Shaping a minibinder for a DUF3368 protein

A loop glycine, with no side chain to cover its backbone, is the most distinctive residue of this site on a DUF3368 domain-containing protein from Methanobrevibacter. Hydrophobic and charged residues surround it, and a 63-residue minibinder is modelled against them. All structures and binding outcomes here are computational estimates, and none has been measured.

Target sequence: MSDDVFYDTDCLSCFVSIGDVLILKELFKKIFIPYEVYREFSRVYILKERIDEMVSEGFLEVVDFDIESKTYDFFTELRNGKLTGRMIGNGEAAAIALAVENNGILASNNTKDVIEAVNIYGITRIRTGDILVKAFNLGIITRKEGDEIWRKMLNQKRFLTEKSFSKYLKKHPDNKF

Starting binder: QEAMSYDELLEYLGGDKEKLRRFLKAFARRANGEVDDDDDDDDESIFSSLTREQRIQIHRFLQ

At the start, binder F27, F47 and R55 gather around that glycine, target G139. Binder R30 lies against target F136 and N137, and binder E44 against target T142. From helix 4, binder R52, R55 and R60 reach the target's acidic D20, E145 and E26. Each round makes one or more swaps in the template, the best binder so far.

1. Does H59A weaken the predicted interaction between binder and target? Result: No, it is predicted to tighten. In helix 4, histidine touches target E26, L138 and I140, whereas alanine reaches only L138. Binder R55, however, gains a hydrogen bond to the backbone of target G139, so the smaller side chain may let the helix settle more favorably. H59A joins the template.

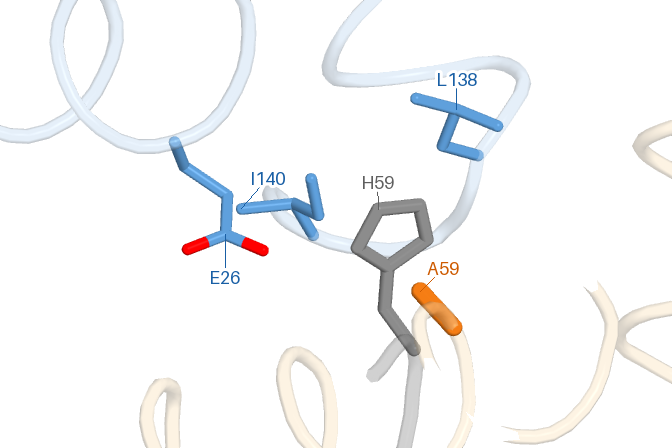
H59A beside target E26, L138 and I140, with the old side chain gray, the new one orange and target residues blue. Here and below, any dashes link polar atoms that lie close in one sampled model; the description keeps to bonds found in a majority of the models.

2. Can the R30W variant out-bind the template in the model? Result: No, it is predicted to fall far short. The helix 2 arginine rests on target F136 and N137, but with tryptophan the binder cannot be placed reliably. A rigid double ring may fit poorly where a flexible, charged chain lies. R30 stays.

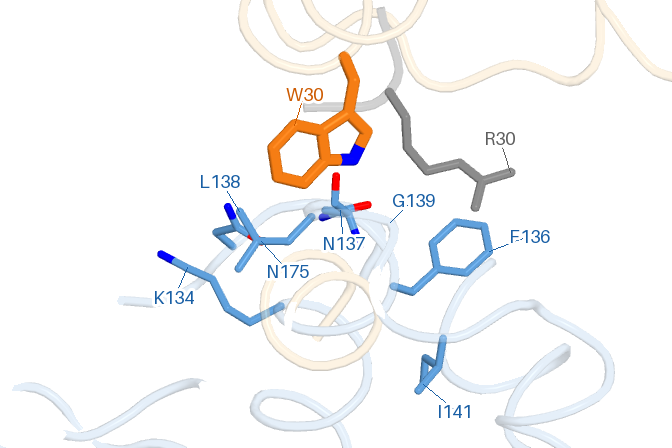
R30W laid onto the template's pose, near target F136, N137 and G139.

3. Would F47M tighten or loosen the modelled grip on the target? Result: Neither, likely. Phenylalanine in helix 3 covers target G139, while methionine only grazes G139 and T142. Meanwhile, binder R30 gains a hydrogen bond to the target's I141 backbone, and binder E44 adds packing against target R143 and a hydrogen bond to the target's K144 backbone. Gains and losses may cancel, and the template is unchanged.

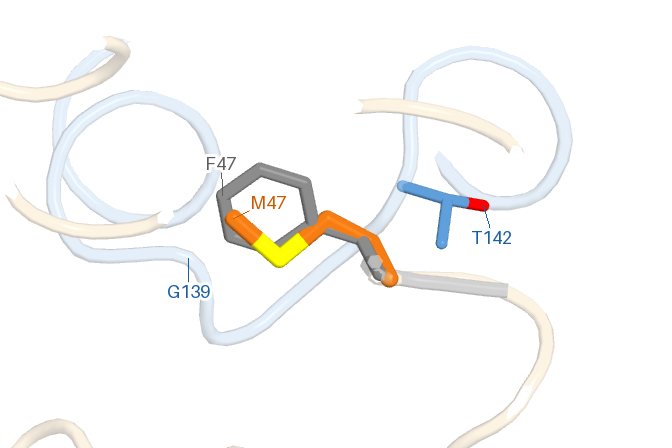
F47M beside target G139 and T142.

4. Does D40E weaken the predicted interaction? Result: No, it is essentially unaffected. Aspartate in helix 3 has no lasting target contact, while glutamate, one carbon longer, forms a salt bridge with target R143. Such pairs often add little when water competes for both charges, which may apply here. The swap is set aside.

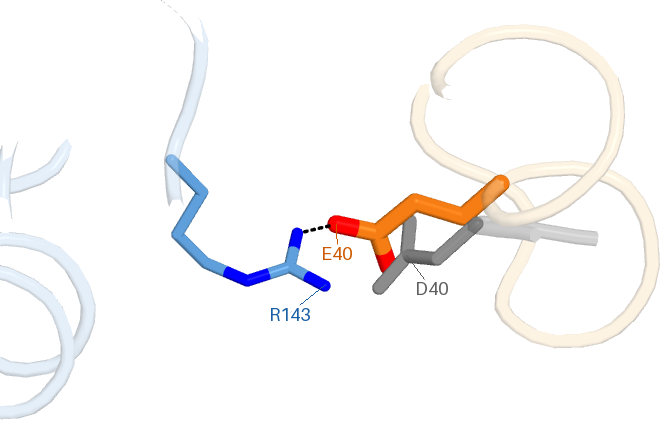
D40E beside target R143.

5. Can V35A/D40E/S45A/F47M out-bind the template in the model? Result: Yes, it is predicted to. Binder positions 35, 40 and 45 make no persistent contact before or after. M47 takes over the packing on target G139, and binder E44 again adds contacts with target R143 and the K144 backbone. Alanine at 45 might steady helix 3, but no single swap can be credited, and D40E and F47M each only tie alone. All four carry forward.

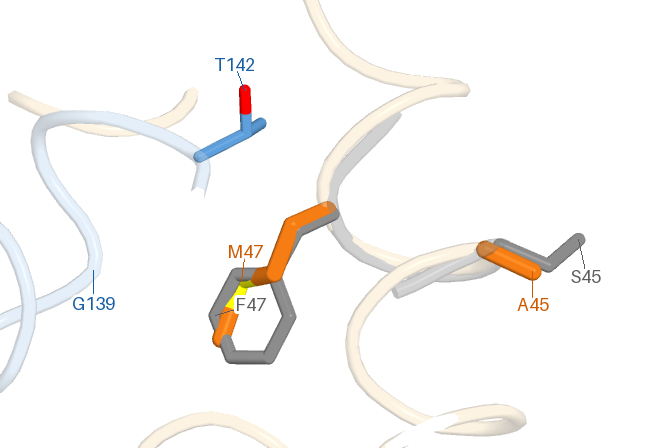
F47M and S45A with target G139 and T142.

6. Would R55Y tighten or loosen the modelled grip? Result: Loosen it greatly, by prediction. Arginine lies against target G139 and I140, hydrogen-bonds to both backbones and pairs with target E145. Tyrosine has neither the positive charge nor the multiple hydrogen-bond donors, which probably explains why no convincing complex emerges. The template keeps R55.

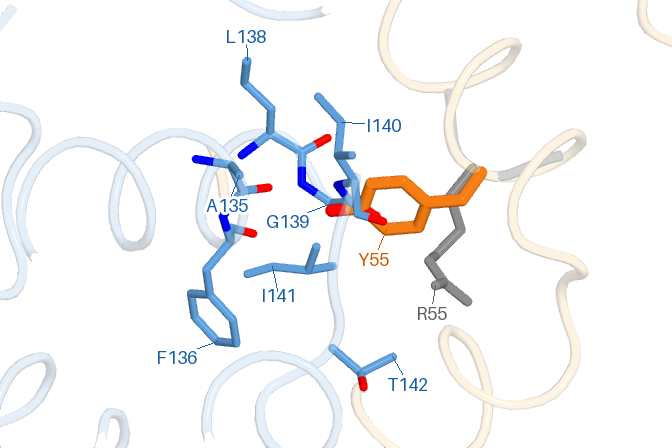
R55Y laid onto the template's pose, near target L138, G139 and I140.

7. Does R30F weaken the predicted interaction? Result: Yes, severely. Phenylalanine still touches target F136 but trades N137 for G139. Binder A31 loses the backbone-to-backbone hydrogen bond it makes with target N137 in the template, and binder E44 stops packing against target T142 and R143. The ring appears to disturb the seating of two helices, and it is dropped.

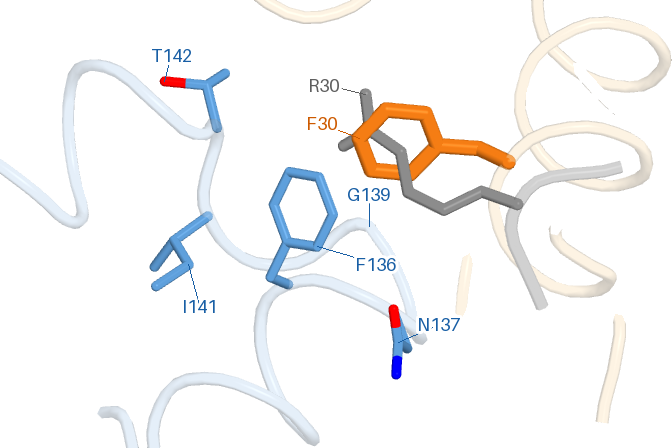
R30F beside target F136, N137 and G139.

8. Can F61Y out-bind the template in the model? Result: No, the prediction is a tie. Neither ring at this helix 4 position holds a contact with the target, so the added hydroxyl presumably has no partner there. F61 remains.

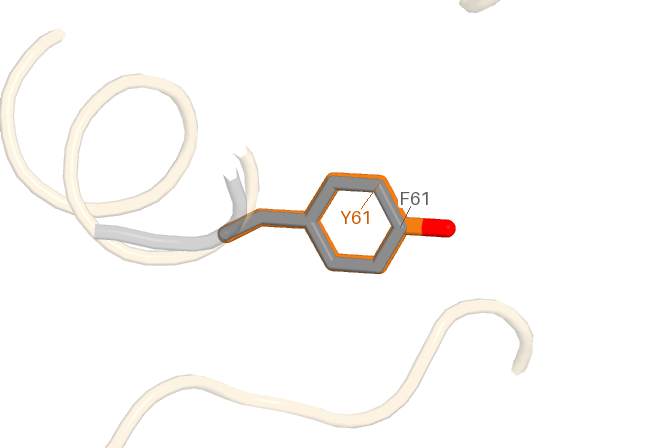
F61Y, with no target residue near enough to draw.

9. Would F27W/R30L/E40D/R55S tighten or loosen the modelled grip? Result: Loosen it sharply, with no dependable binding arrangement predicted. The swaps enlarge the ring against target G139, replace the arginine on target F136 and N137, and remove the one bonded to the target loop. Binder E40 has no regular contact to lose. Rounds 2, 6 and 7 make the arginine losses likely causes, though this round cannot separate them. Nothing is kept.

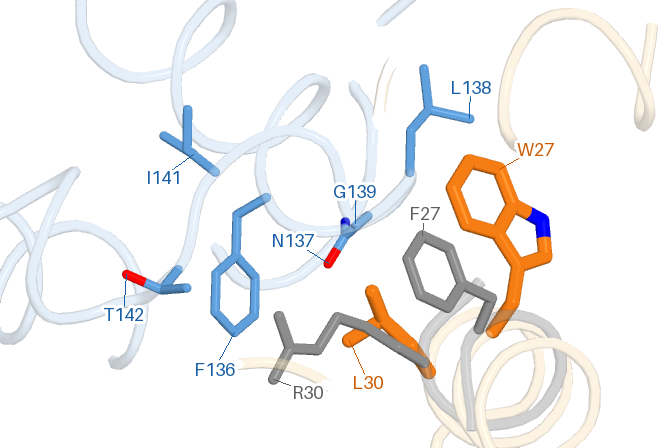
R30L and F27W laid onto the template's pose, near target F136, N137 and G139.

10. Does R60I weaken the predicted interaction? Result: Yes, it does. The helix 4 arginine lies against target E26 and forms a salt bridge with it, while the short, uncharged isoleucine keeps neither contact. This pairing seems useful, although the penalty is smaller than for replacing binder R30 or R55. R60 stays.

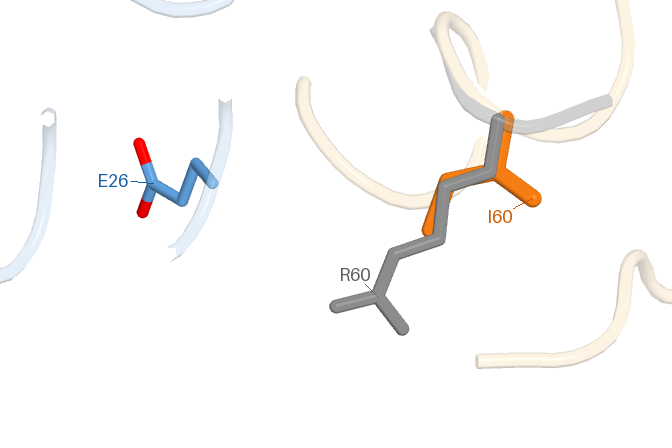
R60I beside target E26.

11. Can A31I/E44M/M47N/R52K out-bind the template in the model? Result: No, it is expected to fall far short, and its position on the target is uncertain. All four swaps alter contacts: binder A31 bonds to target N137, binder E44 to the target's R143 and K144 backbone, binder M47 covers target G139, and binder R52 bridges target D20 and E145. Crowding at 31 or losing the carboxylate at 44 could contribute, but neither is tested alone. The template stands.

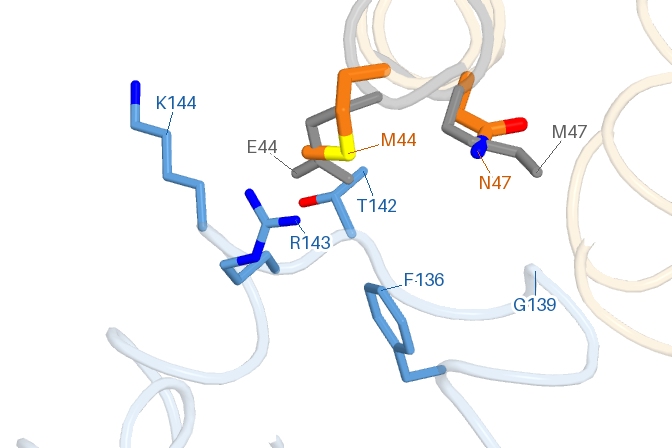
E44M and M47N laid onto the template's pose, near target G139, T142, R143 and K144.

12. Would Q1M/I56L/A59R/R60Q tighten or loosen the modelled grip? Result: Loosen it greatly, by prediction. The new R59 pairs with target E26 and touches target I140 as well as L138. However, L56 loses target I140 and only brushes E26, Q60 lets go of target E26, and M1 loses the faint contacts of Q1. Binder R52 also loses its bridge to target E145, and binder R55 its loop packing. The new salt bridge apparently cannot repay these losses, and the set is discarded.

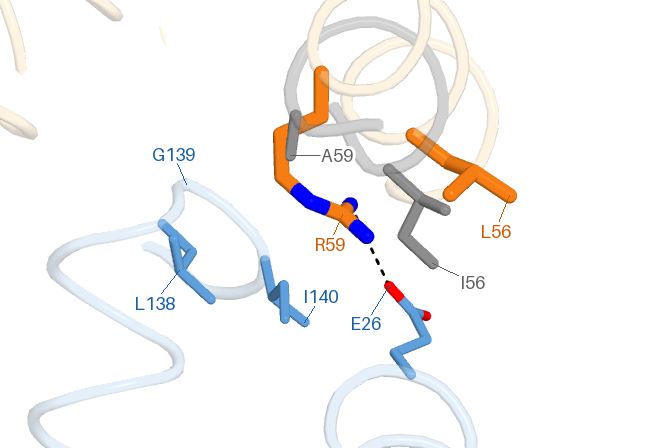
A59R and I56L beside target E26, L138 and I140.

13. Does R30K/S48G/I56T/A59I weaken the predicted interaction? Result: Yes, by a wide margin. K30 keeps target F136 and N137 and adds a hydrogen bond to the F136 backbone, while position 48 still skims target T142. T56 loses target I140, and I59 shifts from target L138 to G139 and I140. Binder R52 gains packing on target I23, I140 and I141, but binder F27 and M47 leave target G139, and binder A31 loses its bond to target N137. This suggests a binder tilted off the glycine, with no single swap identifiable as the cause. None is retained.

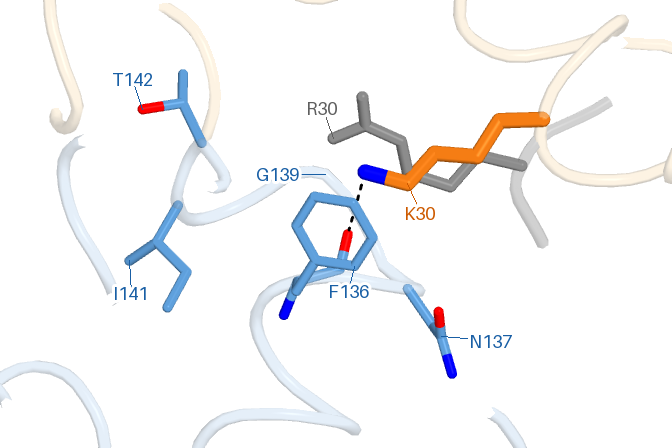
R30K beside target F136, N137 and G139.

14. Can A31M/E44Y/R55F/I56K out-bind the template in the model? Result: No, it is predicted to fall far short, with no trustworthy placement. Aromatic rings replace two side chains that hydrogen-bond to the target backbone, methionine adds bulk near target N137, and lysine replaces the isoleucine against target E26 and I140. Given round 6, losing binder R55 may be enough by itself. The template is unchanged.

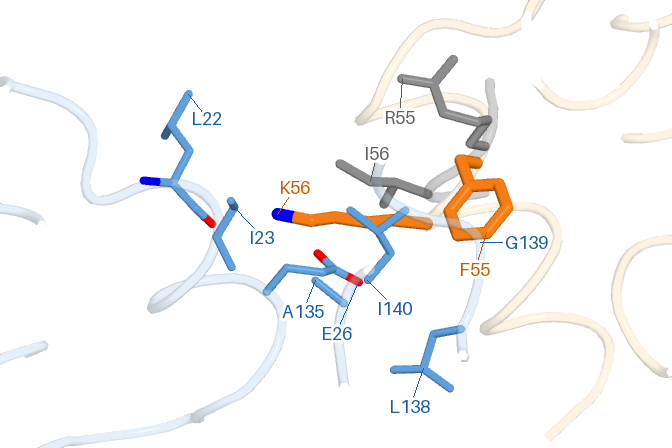
R55F and I56K laid onto the template's pose, near target E26, G139 and I140.

15. Would A3P/R21E/D39E/D42E tighten or loosen the modelled grip? Result: Tighten it, by prediction. These positions lie in the binder's opening loop and helices 2 and 3, and none consistently touches the target before or after. Contacts therefore do not explain the gain. Proline may stiffen the loop, and glutamate generally suits helices better than aspartate does. All four enter the template.

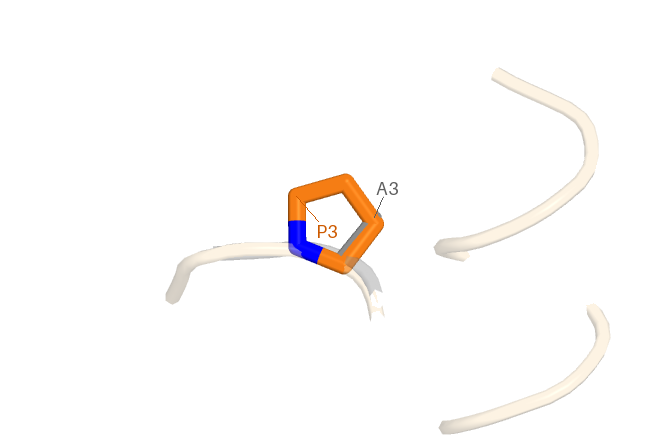
A3P, with no target residue near enough to draw.

16. Does R29Q/R30N/G33D/E44A weaken the predicted interaction? Result: Yes, drastically, and the model finds no reliable fit. Binder R29 and G33 have no stable target contacts to lose. Asparagine at 30, however, shortens the chain resting on target F136 and N137, and alanine at 44 removes the carboxylate near the target's R143 and K144 backbone. These two are the likelier causes, though neither is isolated. The swaps are dropped.

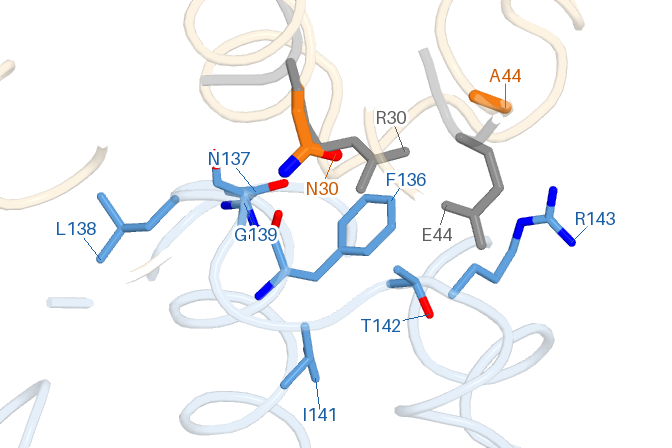
E44A and R30N laid onto the template's pose, near target F136, N137, T142 and R143.

The best design is the template from round 15, carrying A3P/R21E/V35A/D39E/D40E/D42E/S45A/F47M/H59A. It is predicted to bind far better than the starting binder, and its interface is modelled with confidence.

Final binder: QEPMSYDELLEYLGGDKEKLERFLKAFARRANGEADDDEEDEDEAIMSSLTREQRIQIARFLQ

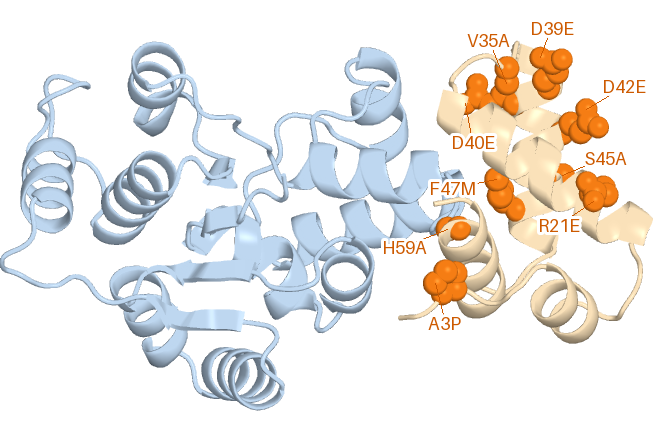
The final complex, with the target pale blue, the binder pale orange and side chains that differ from the start as orange spheres.

The predictions favor a binder that covers target G139 and hydrogen-bonds to the backbone around it. That means arginine at binder 55 for the target's G139, I140 and E145, and arginine at binder 30 along target F136 and N137. Phenylalanine at binder 27 and methionine or phenylalanine at 47 supply the hydrophobic cover, while arginine at 60 pairs with target E26.

Evidence from combined swaps, which is less direct, supports a small alanine at binder 31 beside target N137, glutamate at 44 for the target's R143 and K144 backbone, arginine at 52 for target D20 and E145, and isoleucine at 56 against target I140. At binder 59, alanine is preferred to histidine despite touching less.

The predictions argue against aromatic rings at binder 30 or 55, against giving up the salt bridge at 60, and against adding contacts at the expense of those around the glycine. They favor keeping this central arrangement and seeking further gains at positions outside the interface.